The starting design is an antibody Fv modelled against a SpoIIAA-like protein from Cytophagales, with loops of its heavy chain (HC) and light chain (LC) set around a target helix and the neighbouring loops and strand.

Target: MKKEFKRPNGKEIYVTITFEKANDLVYVDWNGFLTVDQVKAGSEELLKIIKEVKCNKVLVDNRKVSGPWQAANEWYQTDWNPRAAKEGLSDMAVIMSDNIFTQLSLQGFTKATKGAYTVAIFNSEPDARKWLKEQVAVAK

Starting design: VH: QVQLQQSGAELVKPGASVKLSCKASGYDIEDLNIQWVKQRPGQGLEWIGEILHQLRYTNYNQKFKGKATLTVDTSSSTAYMQLSSLTSEDSAVYYCANRDDFITYWGQGTTLTVSS VL: DVVMTQTPLSLPVSLGDQASISCRSSQSLVDGDGINYLHWYLQKPGQSPKLLIYKASNRASGVPDRFSGSGSGTDFTLKISRVEAEDLGVYFCSQLFQLPITFGGGTKLEIK

The predicted pose of the binder on its target:
Amino acid sequence: MKKEFKRPNGKEIYVTITFEKANDLVYVDWNGFLTVDQVKAGSEELLKIIKEVKCNKVLVDNRKVSGPWQAANEWYQTDWNPRAAKEGLSDMAVIMSDNIFTQLSLQGFTKATKGAYTVAIFNSEPDARKWLKEQVAVAK
Amino acid sequence: QVQLQQSGAELVKPGASVKLSCKASGYDIEDLNIQWVKQRPGQGLEWIGEILHQLRYTNYNQKFKGKATLTVDTSSSTAYMQLSSLTSEDSAVYYCANRDDFITYWGQGTTLTVSS
Amino acid sequence: DVVMTQTPLSLPVSLGDQASISCRSSQSLVDGDGINYLHWYLQKPGQSPKLLIYKASNRASGVPDRFSGSGSGTDFTLKISRVEAEDLGVYFCSQLFQLPITFGGGTKLEIK
Repeated sequence: MKKEFKRPNGKEIYVTITFEKANDLVYVDWNGFLTVDQVKAGSEELLKIIKEVKCNKVLVDNRKVSGPWQAANEWYQTDWNPRAAKEGLSDMAVIMSDNIFTQLSLQGFTKATKGAYTVAIFNSEPDARKWLKEQVAVAK
Repeated sequence: QVQLQQSGAELVKPGASVKLSCKASGYDIEDLNIQWVKQRPGQGLEWIGEILHQLRYTNYNQKFKGKATLTVDTSSSTAYMQLSSLTSEDSAVYYCANRDDFITYWGQGTTLTVSS
Repeated sequence: DVVMTQTPLSLPVSLGDQASISCRSSQSLVDGDGINYLHWYLQKPGQSPKLLIYKASNRASGVPDRFSGSGSGTDFTLKISRVEAEDLGVYFCSQLFQLPITFGGGTKLEIK
């Protein structure tokens, strides 16, 4: 399953979400400058897919991301993270952006996510995928 | 306010290693994004790398991979940079600094002289 | 890597002169929020660099209003309206838009 979500202009995709059944993970490919509203909207679509496919592992690709979405982190902490953990999300690997502001937003995200599920940060896609494969599912 | 106090000048021989320190006060080092910058006379400023200790994440300028190793000791509130296999090209002033969206505070610098 | 090119490399002035320093980046430093992630630092002799201007045009705390930054995208300018003795030193532009962090080669402001 692969779903693409477009910016308001109807032309540019800001996030693609793919269930990789063979790898037992959901791959989230974010693209471009992200606003708080886009981060929230894309995360709601991710949660729908997690519920549908019942997958506990997420790979987030930030390599093509820019922008200061840090203001979404309170919402992640108080709303999205508890819901995602209830649906069985246990492990998230994030491939880091070279964009300074996206790194700051991610730093706030990991702090906001403590206690909900495990987040680990990587410089490369192979390392992120290897780490996810090694994670043992925790009983719900 | 953050204050970064760096270790004193070092005179070392080629082929050795050195470990430079950067002690943070005013903030918990766990919450800092420590940057390391090299300045050779006449060559300007080069970013070596950073340690985002909260994330357990270290990132290096490709030019310094294998040369520099960055660590943090939270109990002493101190960041470290080890430089290995020293050559005359490593003679420089080394700064630690903290950043958010820009570099806000710089340490006073540590002069490293590599001489036979 | 984003290449930062500063000109001139040396800028001799008389006290009271206006000074102008150029910084160009190899790629745009403006993002979808309209913010330019270009910063200026002053390094006085024997000192570490100190933040002067952030995000192209904002003066850091305690920086006199004779300093101004302008520009957008790839072309940026630092101006000093009336140079004082305390302004002498080396000026660096830097981009903190993406890693690796890169700096211009510096401009030495000195008395002619």

All structures and outcomes described here come from computation, not from measurement. Numbering runs sequentially along each chain, without an antibody scheme, and residues not marked HC or LC belong to the target.

At the start of the helix, LC F97 and LC L99 make backbone hydrogen bonds with the D98–I100 stretch. I100 lies against HC R99, LC L99 and LC I101, and F101 against HC D101 and LC Y37. Further along, HC R99 hydrogen-bonds to Q103, and HC N33 and HC Q54 to Q107. On one flank, HC L55 and HC Y57 reach the strand at I121; on the other, LC D31 and LC D33 meet the loop residue F33.

The first design, LC Y37L, is predicted to weaken binding. Leucine at this CDR-L1 position still contacts F101, but LC D31 loses its hydrogen bond to S66. The tyrosine ring may suit F101 and support its own loop better than a shorter, branched side chain does.

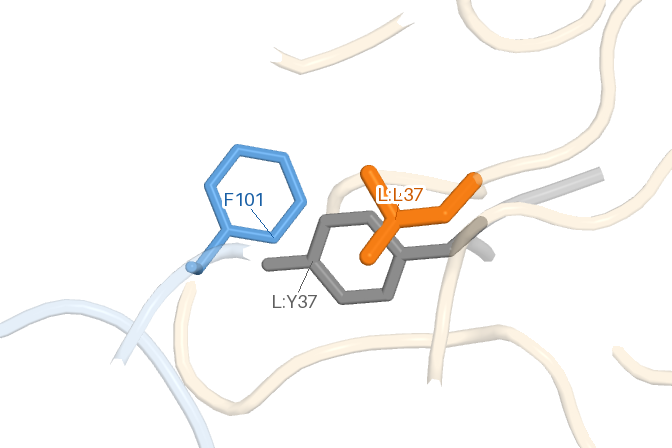
LC Y37L beside target F101, with the old side chain in gray, the new one in orange and target residues in blue. The close-ups each come from a single predicted structure, whose polar contacts are dashed; the text goes by what most predictions agree on, which may be fewer bonds.

HC E50F scores far below the starting design. The CDR-H2 glutamate only grazes Q103, and with phenylalanine the complex cannot be modelled reliably. A bulky nonpolar ring may fit poorly beside that polar side chain, though no dependable contacts are available to confirm this.

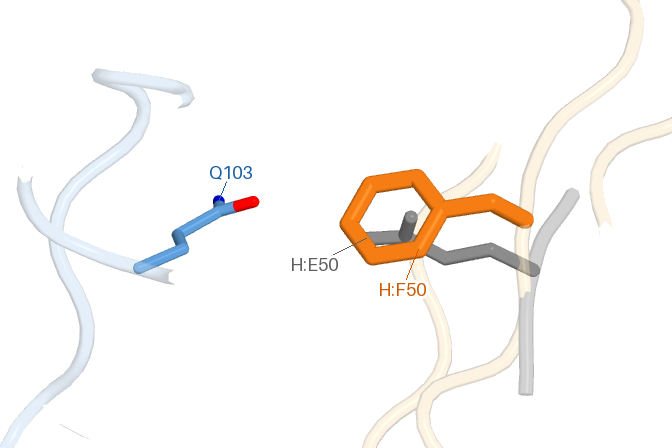
HC E50F with target Q103.

With LC G32A, predicted affinity decreases sharply. The glycine, in CDR-L1, makes marginal contact with F33, and the alanine variant has no dependable placement on the target. The contacts do not explain so large an effect from a methyl group.

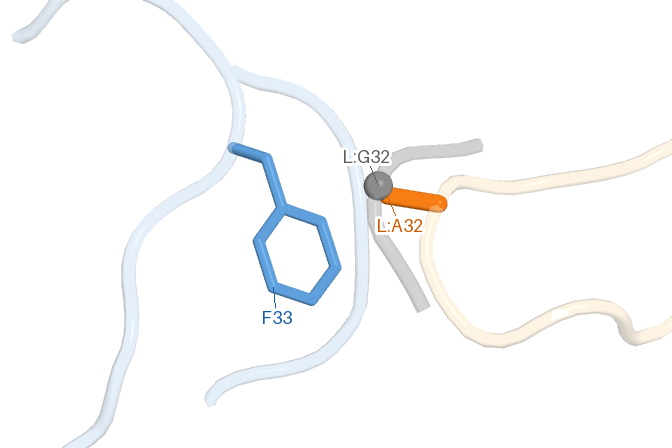
LC G32A with target F33.

At the same position, LC G32V is predicted to impair binding. Valine rests against F33, but the backbone hydrogen bond between LC F97 and I100 disappears, which may outweigh the added packing. Since valine costs less than alanine, size alone cannot account for both results.

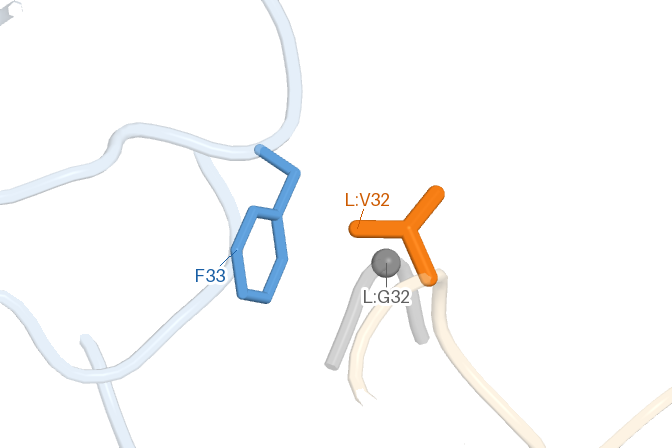
LC G32V with target F33.

Predicted binding is greatly reduced by HC N33I. The CDR-H1 asparagine hydrogen-bonds to Q107, whereas the variant yields no trustworthy bound structure. An isoleucine side chain can neither donate nor accept a hydrogen bond, so it plausibly deprives the glutamine of an important partner.

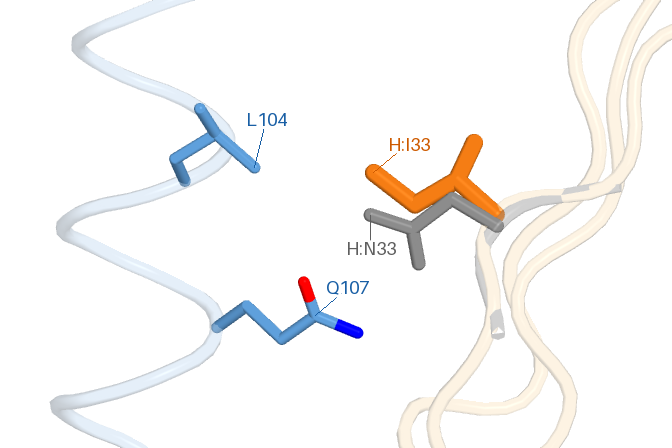
HC N33I, laid onto the earlier design's pose, with target L104 and Q107.

HC D100H is predicted to improve binding. In CDR-H3, the aspartate only brushes I100 and L104, while histidine settles against L104; LC L99 also gains contact with D98. A largely neutral ring probably suits this hydrophobic part of the helix better than a carboxylate. This design becomes the running best.

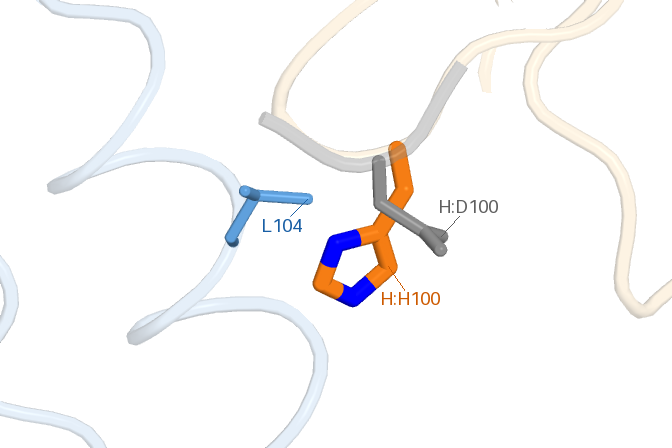
HC D100H with target L104.

On that background, HC F102L scores above the running best and is carried forward. Neither side chain at this CDR-H3 position makes lasting contact with the target. Packing of LC I101 on I100, also seen in the starting design, is regained. The benefit may be indirect, perhaps through how the antibody's loops fit together.

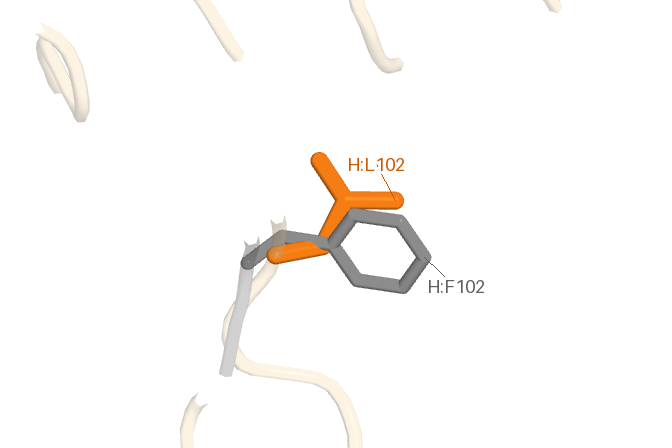
HC F102L, with no target residue close enough to be drawn.

HC L52Y is predicted to weaken binding substantially. The CDR-H2 leucine lightly touches Q103. Tyrosine lies against Q107 instead, while HC N33 loses its hydrogen bond to Q107 and HC Y57 its contact with I121. The larger ring appears to gain its contact by displacing its neighbours.

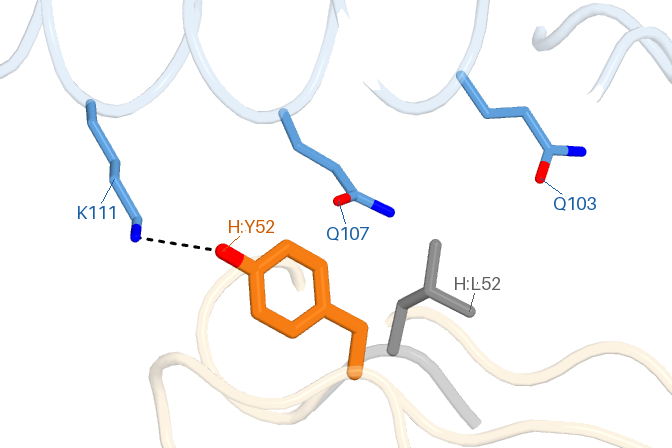
HC L52Y with target Q103, Q107 and K111.

Predicted binding is essentially unchanged by HC H100F, so histidine stays. Phenylalanine only skims I100 and L104, giving up the closer fit of histidine on L104. That it does about as well suggests the earlier gain here owes more to removing the aspartate than to that particular contact.

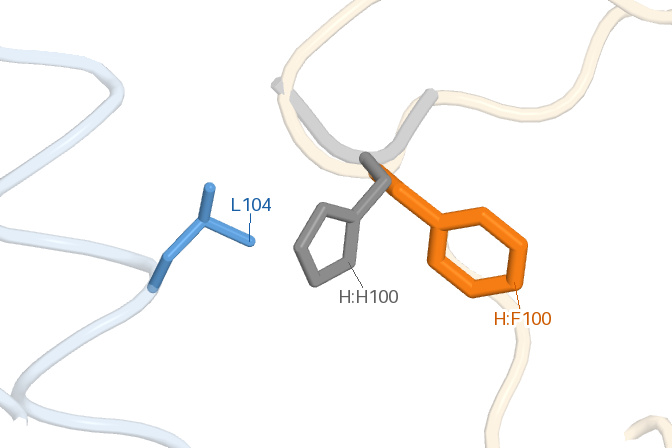
HC H100F with target L104.

With LC D31F, predicted affinity increases. The CDR-L1 aspartate contacts F33 and hydrogen-bonds to S66; phenylalanine keeps only the F33 contact. Elsewhere, LC F97 now also meets F33, HC L52 closes on Q103, and HC N59 hydrogen-bonds to D98. An aromatic cluster around F33, together with these wider adjustments, probably more than repays the lost bond. The change joins the running best.

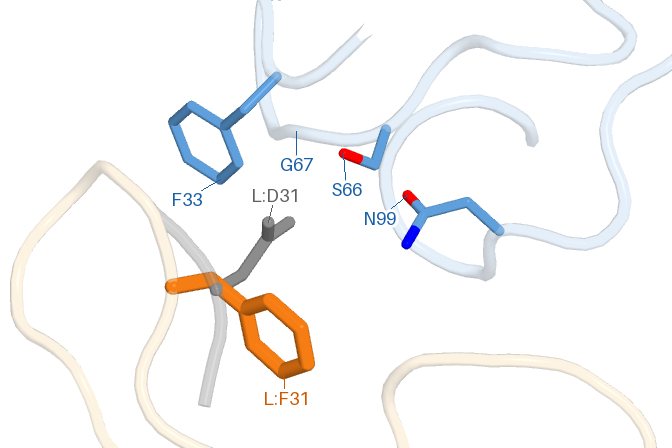
LC D31F with target F33, S66, G67 and N99.

LC I101W scores far below the running best. Both side chains at this CDR-L3 position contact I100, but tryptophan undoes the recently gained contacts of HC L52 with Q103, HC N59 with D98 and LC F97 with F33. Losses across both chains suggest that the large indole shifts the way the whole antibody sits.

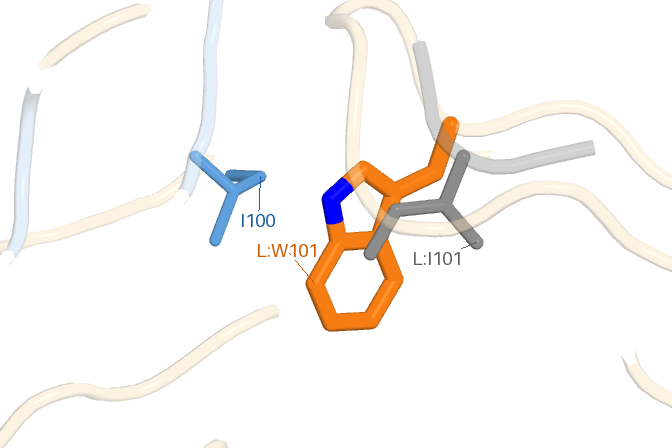
LC I101W with target I100.

Predicted binding is reduced by HC Y57W. In the running best, this CDR-H2 tyrosine lies against M96 and N123 and hydrogen-bonds to the latter. Tryptophan retains these interactions and also reaches Q103 and I121. The contacts therefore do not explain the decline, and touching more of the target need not mean a better fit.

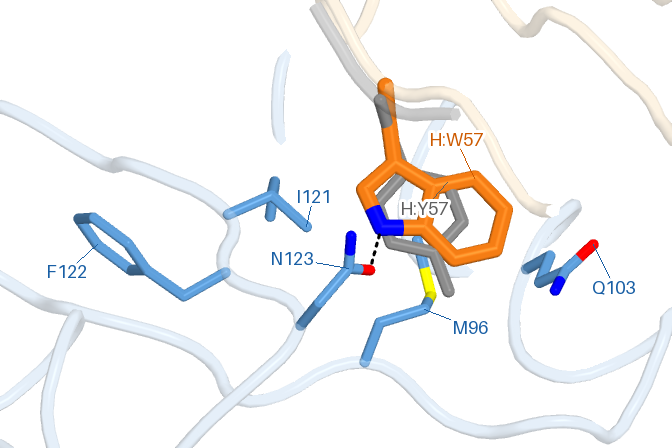
HC Y57W with target M96, Q103, I121, F122 and N123.

LC L99Y is predicted to impair binding severely. The CDR-L3 leucine contacts D98 and I100 and pairs its backbone with that of D98, whereas tyrosine keeps only the I100 contact. CDR-H2 also rearranges: hydrogen bonds from HC E50 to Q103 and HC Q54 to T110 vanish, as does HC L52 packing on Q103. New contacts of HC Q54 with Q107, HC L55 with L106 and HC N59 with Q103 do not compensate. The ring may pry the paired backbones apart and shift the helix.

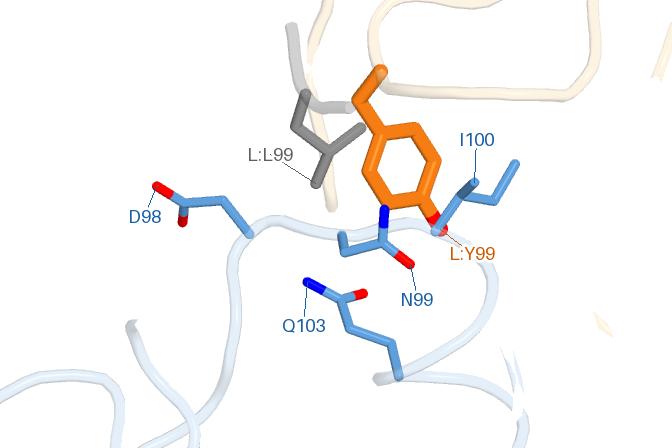
LC L99Y with target D98, N99, I100 and Q103.

HC Y57I scores below the running best. Isoleucine keeps contact with M96 and N123 and adds I121 and F122, but drops the hydrogen bond to N123. Although HC L55 gains L106, the bonds from HC E50 to Q103 and HC N59 to D98 are lost, and LC F31 leaves F33. Since tryptophan keeps the N123 bond and also falls short, the shape of tyrosine may matter as well as its polarity.

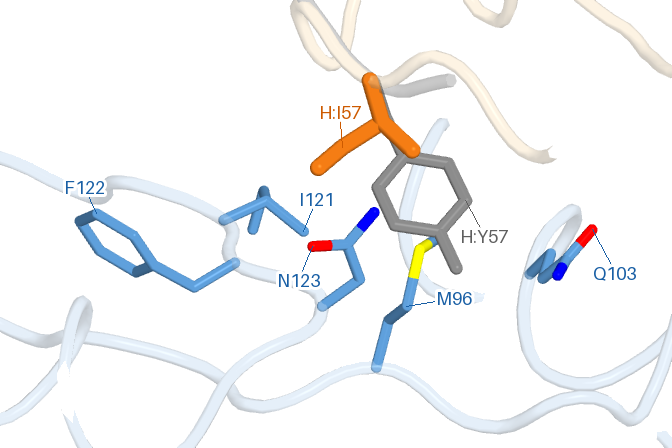
HC Y57I with target M96, Q103, I121, F122 and N123.

With HC R99N, predicted affinity decreases. The CDR-H3 arginine runs along I100 and hydrogen-bonds to Q103, while asparagine scarcely reaches I100 and L104. The bond from HC N59 to D98 and the contact of LC Q98 with N99 also go. Asparagine is polar but probably too short to serve both of arginine's roles.

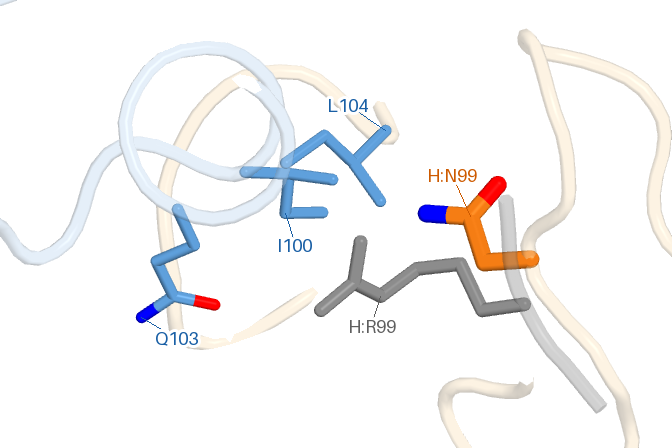
HC R99N with target I100, Q103 and L104.

LC G32R scores about level with the running best and is not kept. Where glycine hardly meets F33, arginine lies against it and forms a salt bridge with E12, but also approaches the positively charged R7. Attraction and repulsion may roughly cancel. The result also argues against a strict need for glycine here.

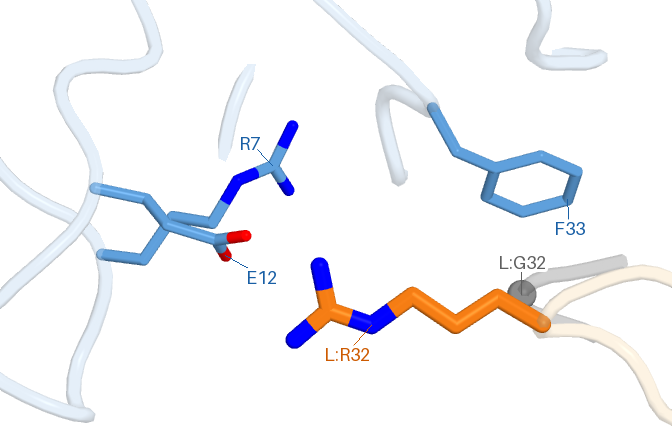
LC G32R with target R7, E12 and F33.

The best design overall combines HC D100H/F102L with LC D31F. It scores far above the starting design, and its interface is modelled with confidence.

Final design: VH: QVQLQQSGAELVKPGASVKLSCKASGYDIEDLNIQWVKQRPGQGLEWIGEILHQLRYTNYNQKFKGKATLTVDTSSSTAYMQLSSLTSEDSAVYYCANRHDLITYWGQGTTLTVSS VL: DVVMTQTPLSLPVSLGDQASISCRSSQSLVFGDGINYLHWYLQKPGQSPKLLIYKASNRASGVPDRFSGSGSGTDFTLKISRVEAEDLGVYFCSQLFQLPITFGGGTKLEIK

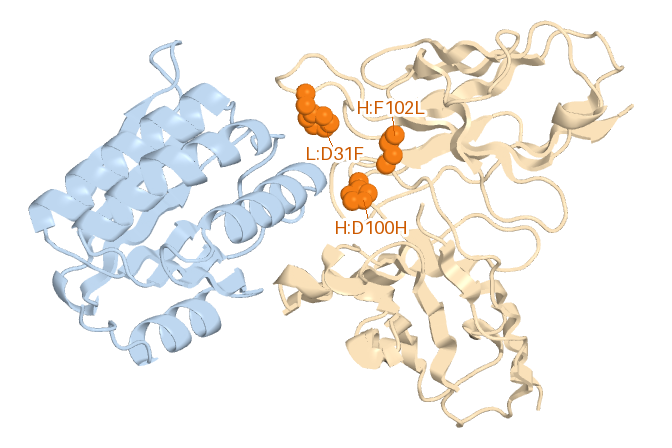
The final complex, with the target in pale blue, the binder in pale orange and the side chains of HC D100H/F102L and LC D31F as orange spheres.

The predictions favor a binder that covers the hydrophobic residues of the helix and supplies hydrogen bonds to its glutamines. Around I100, this means medium-sized aliphatic side chains at LC L99 and LC I101, with the CDR-L3 backbone paired to D98–I100. F101 is better served by the ring of LC Y37 than by leucine. Q103 takes polar partners in HC E50 and the long HC R99, and Q107 the amide of HC N33. On the flanks, the models favor tyrosine at HC 57 against M96 and N123, and the aromatic LC F31 alongside LC F97 at F33. They also prefer histidine or phenylalanine to aspartate at HC 100, near L104, and leucine to phenylalanine at HC 102, which lacks a steady target contact.

The predictions disfavor large aromatic side chains at HC 50, HC 52, LC 99 and LC 101, nonpolar or shortened replacements for the glutamines' hydrogen-bond partners, and alanine or valine at LC 32. Added contact alone does not improve predicted binding, and in these models it often comes at the expense of hydrogen bonds and packing elsewhere in the interface.